The target, a MarR family transcriptional regulator from Bacillota, had this sequence: MMGELALFDIENSLGFLLAKSHKKAFNEFKTRLEPYNLTPPQFAAMAFLWKKDGINQIQLGELMDADRTTIGGIVDRLERMGLIERAINPADRRASILFVTDKGRSMQEKLEFIAAEFNNWLGRKFSEEELVDLKAKLKKIRYI

The starting design, a minibinder of 63 residues, had this one: SLEERREEIDEEIDEVFEEGIALYDRVDARGGRSTPEEERERQRLKEEFQRLLKELREVNRQM

Computed backbone of the complex, before any changes:
Amino acid sequence: MMGELALFDIENSLGFLLAKSHKKAFNEFKTRLEPYNLTPPQFAAMAFLWKKDGINQIQLGELMDADRTTIGGIVDRLERMGLIERAINPADRRASILFVTDKGRSMQEKLEFIAAEFNNWLGRKFSEEELVDLKAKLKKIRYI
Amino acid sequence: SLEERREEIDEEIDEVFEEGIALYDRVDARGGRSTPEEERERQRLKEEFQRLLKELREVNRQM
């Protein structure tokens, strides 16, 4: 019987806790981004490009751990919004070089402030030491 | 109490954040650049946000 040794407790399992914590964080950030017509993945793409633009779509996909279809949709949407532009590679559009536009750069400070508030909200019940420890443990999981 | 202090800091953080966003939005609606006064106020609000966050984390440490 599964209960005889209690090898698995779904609600207390690390995988379930991570999945539900992610869902909570994603939905909360999504709500904060709605007035700016951005999703959390679109914000993440902009955040990487604000840090370093002049990379191609493949490189951005690698930074985001996103498959080809997902990153293509994100890049297409950001371009339609006028936040990024691409220097076209006629041989392969996915090798095109991505740059942040003046419009995209002008939004950086406000959107980064919103992200800072969201991260404060997410961690508002923790001390600094607890947050440092939590991040270190999450990184240990991420880089197994 | 520490719980009351935490709630006060939470409210102050919310107020500072809302003020900062409202300032960004006013500049955007005007279509112009921030004035030097607006830039100073934005910087003040960011600094206050960070100060309050640090206080919040210290109160949490004591609880």

Let's look at the site. Two binder helices lay against a mostly helical stretch of the target, running from the charged E109 and K110, past the hydrophobic F113 and I114, to E117 and N120, then through a loop at R124 to S127 and on to E128 and L131. All the changes were made in the binder, and every residue numbered above 100 belongs to the target. The structures and binding outcomes I describe were all computed, and none was measured.

The first variant combined Y24M and K46F, and the modelled interface improved. On helix 1, Y24 had hydrogen-bonded to the target's E109, while on helix 2, K46 had formed a salt bridge with it. Both links disappeared. Instead, M24 rested against K110 and F113, and F46 and the unchanged I21 also met F113. Covering that aromatic ring was probably worth more than the polar links, although we cannot divide the credit between the changes. This became the best design so far.

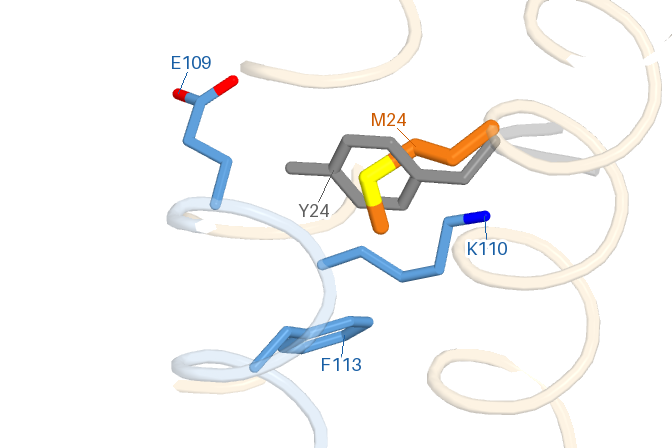
Y24M beside target E109, K110 and F113, with the old side chain in gray, the new one in orange and the target's residues in blue. The close-ups each come from a single predicted structure, whose polar contacts are dashed; the description keeps to bonds found in a majority of the models.

Adding S34A, R42K and L53Q improved the modelled interface again. The binder's L53 had simply leaned on the target's N120, whereas glutamine kept that contact and added a hydrogen bond, one amide meeting another. That is the likeliest explanation, since K42 preserved the salt bridge to E109, and loop position 34 had no lasting contact with the target either way. All three changes were carried forward into the best design so far.

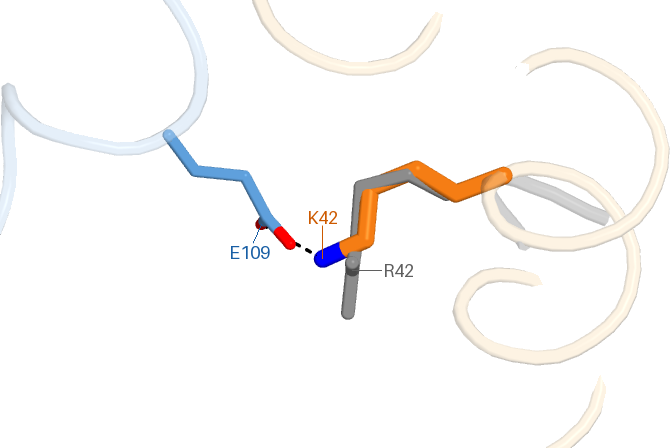
R42K beside the target's E109.

With R6Q, D10F and R57F, the modelled interface deteriorated. Q6 removed a positive charge near the target's K125, and F10 settled against R124 and K125, but F57 could not keep arginine's salt bridge to E128. Farther away, the binder's F46 and F49 both came off F113, and its F17 traded I114 for A116. New packing at the loop may have come at the expense of the hydrophobic patch.

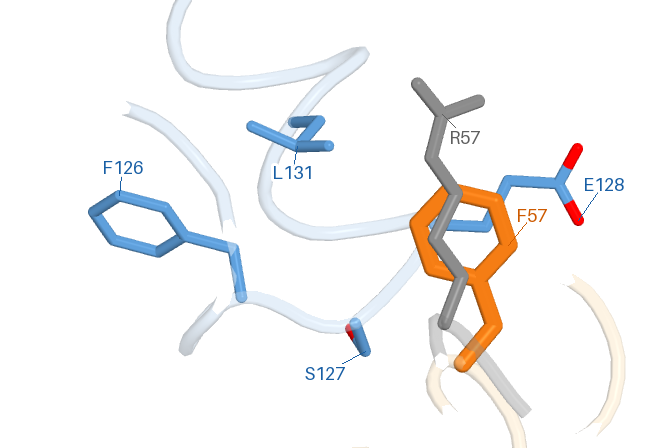
R57F with target F126, S127, E128 and L131.

The next variant joined D10F and R57F to M63L, and it too made the modelled interface deteriorate relative to the best design so far. Position 63 had no stable target contact before or after. The salt bridge to E128 went again, as did the same packing on F113 and I114, which points toward the shared changes without separating them.

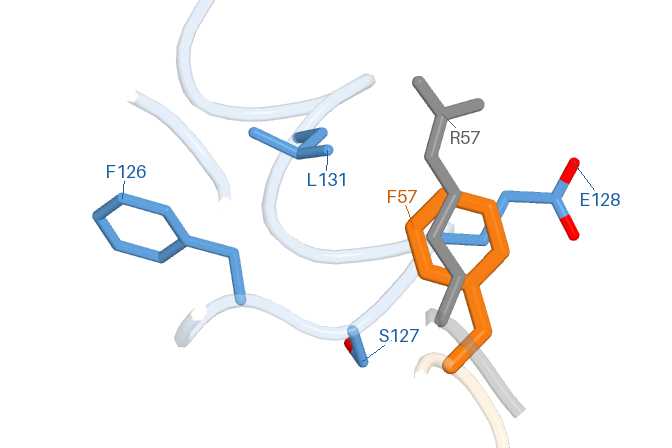
R57F among the target's F126, S127, E128 and L131.

When M24L was paired with F46Y, the modelled interface deteriorated. In the best design so far, M24 spanned the target's E109, K110 and F113, but the shorter, branched leucine reached only K110. Y46 stayed on F113 and gained a hydrogen bond to E109, while the binder's F49 slipped off N120. Apparently the new polar link did not repay the lost packing.

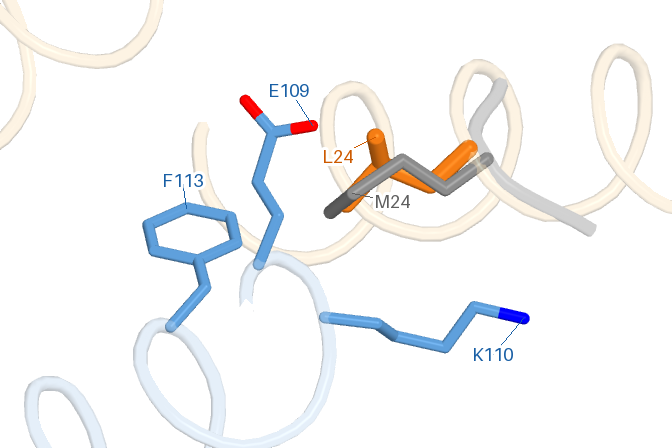
M24L next to target E109, K110 and F113.

R6L, F49Q and N60Y together caused a large deterioration in the modelled interface. F49 had stretched across the target's F113, A116, E117 and N120, whereas glutamine only grazed E117. N60 had hydrogen-bonded to the backbone of R124 and F126, and the bulkier tyrosine merely lay against the loop. The binder's Q53 also lost its bond to N120. L6 removed a like charge near K125, but any benefit seems to have been swamped.

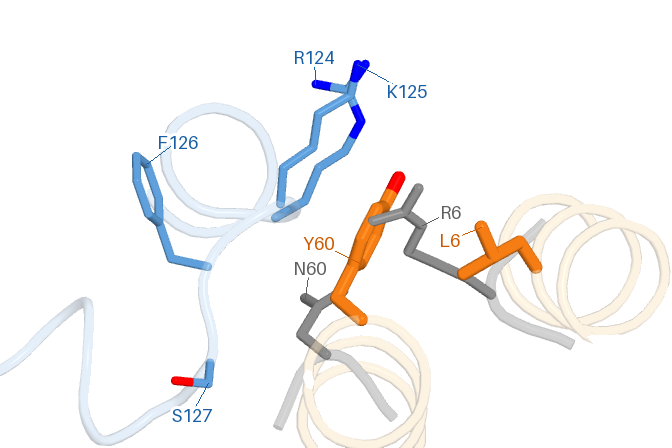
N60Y and R6L with target R124, K125, F126 and S127.

E18H with R57F left the modelled interface essentially unchanged, so neither was kept. Position 18 did not engage the target in either form. F57 gave up the salt bridge but still lay against E128 and L131, suggesting that packing can stand in for charge here. In hindsight, that makes D10F the stronger suspect in the earlier variants containing R57F.

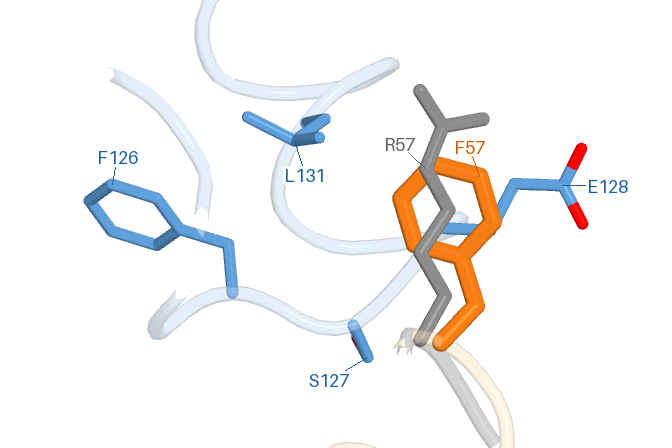
R57F alongside the target's F126, S127, E128 and L131.

After D14Q and Q50A, the modelled interface also held level, and the best design so far stood. D14 had placed a negative charge close to the target's E117, and neutral glutamine just brushed that residue. Position 50 made no regular contact with the target. You might expect relieving a repulsion to help, but this one seems to have cost little.

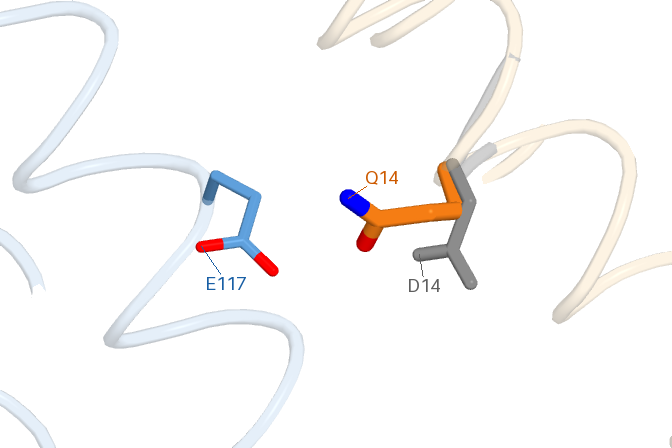
D14Q near the target's E117.

A variant carrying F17M, R57K and N60E made the modelled interface deteriorate sharply. M17 retained the partners of phenylalanine, but E60 lost the hydrogen bonds to the target's loop backbone. Unlike asparagine, a charged glutamate side chain cannot donate such a bond, which may be why. K57 left S127, E128 and L131 to bond with the backbone of G123 and F126. The binder also lost its I21 contact with F113, its F49 contact with N120 and its Q53 hydrogen bond.

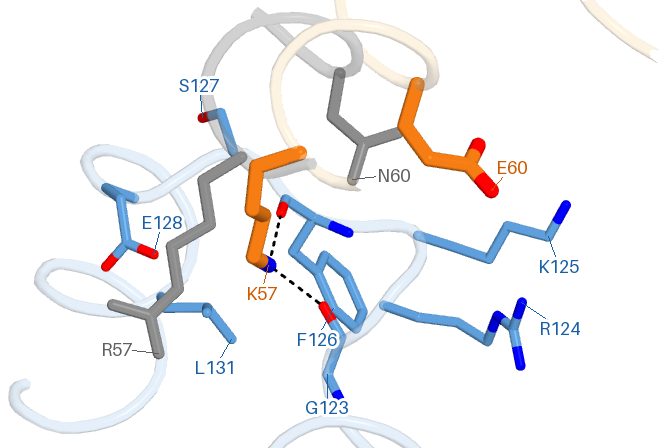
R57K and N60E with target G123 through E128, and L131.

Under I13F and I21L, the modelled interface deteriorated. F13 made fuller contact with the target's N120 than isoleucine had, though the binder's F49 lost touch with that residue. L21 kept I114 but exchanged F113 for K110. Leucine and isoleucine are the same size, so their branching may matter here, but F13 could equally be responsible.

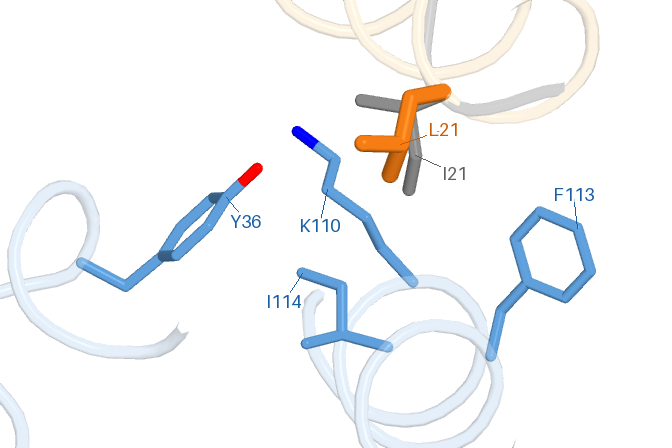
I21L with target Y36, K110, F113 and I114.

Then came R6K, F49L and L56F, and the modelled interface deteriorated greatly. L49 held on to the target's F113 but no longer reached A116, E117 or N120, so hydrophobic character alone probably could not replace the broad ring. F56 still lay on R124, and K6 had no persistent contact. New hydrogen bonds, from the binder's Q53 to E117 and from its R57 to the N120 backbone, did not rescue the variant.

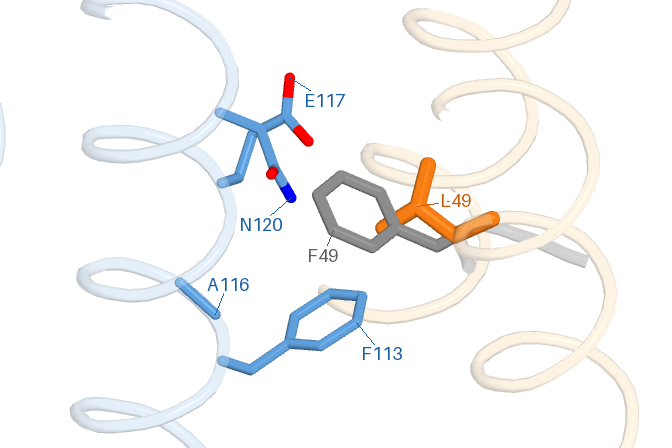
F49L facing target F113, A116, E117 and N120.

Combining F46L and L56D brought a steep deterioration in the modelled interface. L46 still touched the target's F113, but D56 scarcely reached R124, where leucine had packed. Aspartate beside arginine might sound attractive, yet no salt bridge appeared. Arginine also offers a hydrocarbon stem, and that may be what suited leucine, although losing the ring at 46 could have contributed.

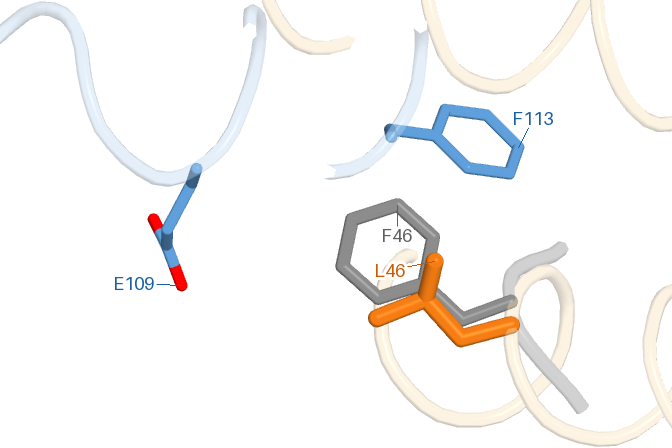
F46L beside target E109 and F113.

The modelled interface deteriorated heavily with D10E and L56W as well. E10 lost the faint contact that aspartate had made with the target's R124. W56 kept R124 and extended to N120, while the binder's F49 withdrew from N120. Perhaps the large indole crowded this part of the site.

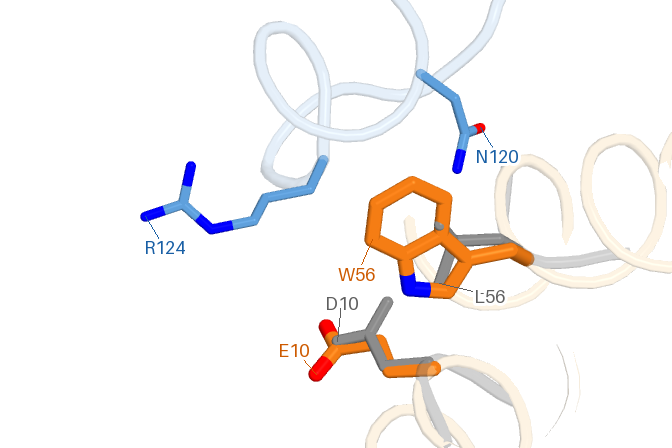
L56W and D10E with target N120 and R124.

With I13A, M24E and R57A, the modelled interface deteriorated severely, and the binder could no longer be placed reliably on the target. We therefore have only the old contacts to reason from. I13 had skimmed N120, M24 had covered E109, K110 and F113, and R57 had engaged S127, E128 and L131. Putting a charge beside F113 while cutting back position 57 plausibly weakened both ends of the interface.

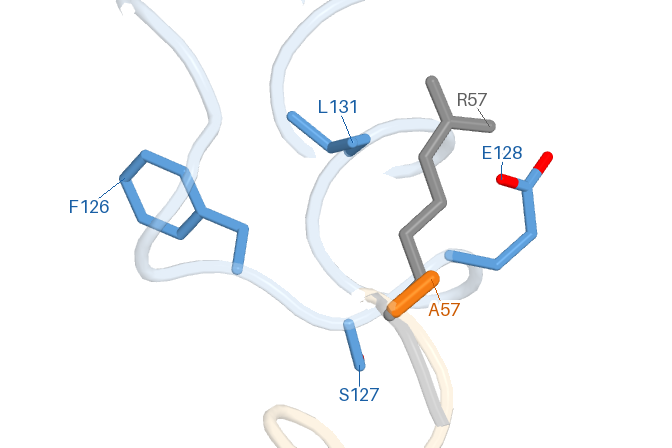
R57A, with the variant laid onto the earlier design's pose, near target F126, S127, E128 and L131.

D14L and I21M made no appreciable difference to the modelled interface and were not retained. L14 removed the like charge near the target's E117 without finding a partner of its own. M21 kept F113 and I114 and also reached K110. Unlike leucine at this position, methionine preserved the F113 contact, which may explain why it was tolerated.

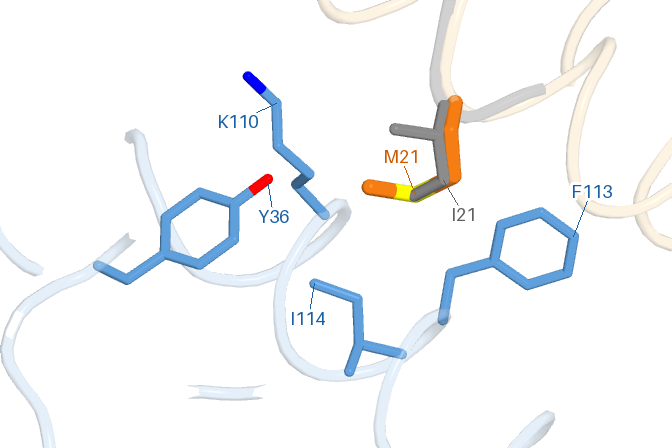
I21M among target Y36, K110, F113 and I114.

Next, I13G, M24L and L56I led the modelled interface to deteriorate. L24 again reached only the target's K110, I56 hardly met R124, and G13 lost a slight contact with N120. Elsewhere, the binder's F49 left A116 and its R61 left S127. Packing thinned in several places, and glycine may also have loosened helix 1, so no single change can take the blame.

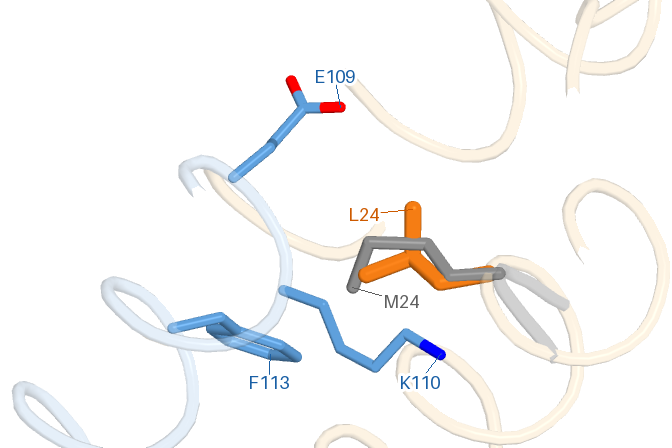
M24L against the target's E109, K110 and F113.

When D28W accompanied L56D, the modelled interface deteriorated by a wide margin. W28 exchanged a salt bridge with the target's K110 for packing on S106, and the binder's I21 picked up K110. D56 once more made only glancing contact with R124. Its presence in two badly affected variants casts suspicion on it, though it was never tried alone.

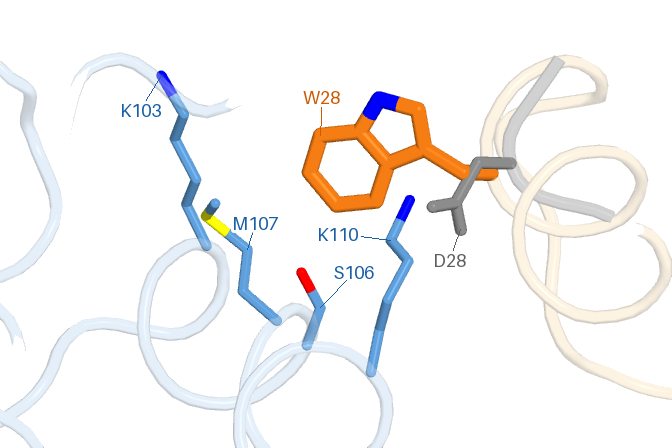
D28W with target K103, S106, M107 and K110.

F17M, F46V and F49M produced a major deterioration in the modelled interface. M17 maintained its contacts, but the short V46 no longer reached the target's F113, and M49 kept only a light touch on E117. The binder's Q53 lost its hydrogen bond to N120, and its N60 came away from S127. The contacts suggest that the rings on helix 2 were the greater loss.

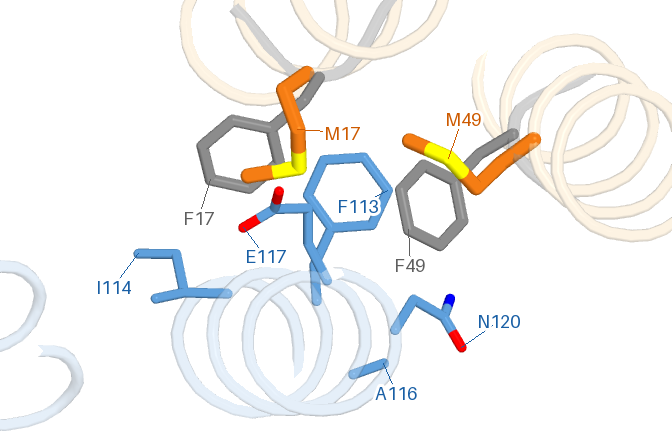
F17M and F49M with target F113, I114, A116, E117 and N120.

The best design overall was therefore the second variant, carrying Y24M, S34A, R42K, K46F and L53Q. Its interface was predicted with confidence and was greatly improved over that of the starting design.

Its sequence was: SLEERREEIDEEIDEVFEEGIALMDRVDARGGRATPEEEREKQRLFEEFQRLQKELREVNRQM

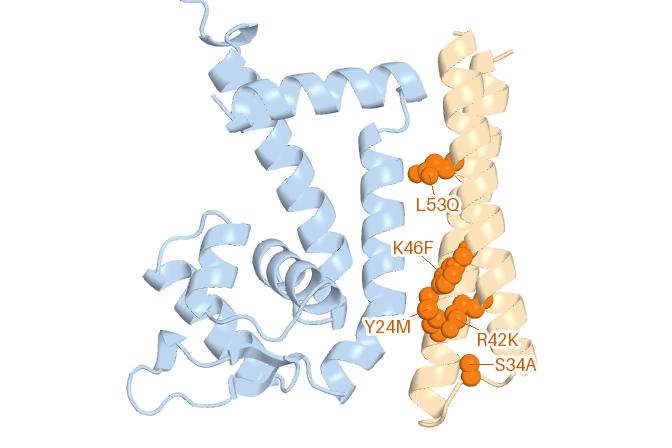
The final complex, with the target in pale blue, the binder in pale orange and the side chains that differ from the start as orange spheres.

So what does this target want from a binder? The predictions favored hydrophobic cover around its F113 and I114, supplied by the binder's F17, I21, M24, F46 and F49. They pointed to a long, flexible side chain at 24 and phenylalanine at 46 and 49, with methionine tolerated at 21. Farther along, they favored glutamine at 53 to bond with N120, leucine at 56 against R124, and asparagine at 60 to hold the loop backbone. Salt bridges lined the edges, from binder D25 and D28 to K110, K42 to E109, and R57 to E128, although a ring could apparently substitute at 57.

Because changes always came in groups, the warnings are inferences. The predictions disfavored variants that removed the ring at 49, replaced N60, put a ring at 10, or swapped L56 for something charged, bulkier or differently branched, and they showed no evident reward for neutralizing D14. Above all, they argued against gaining a new contact at the cost of the packing around the target's F113.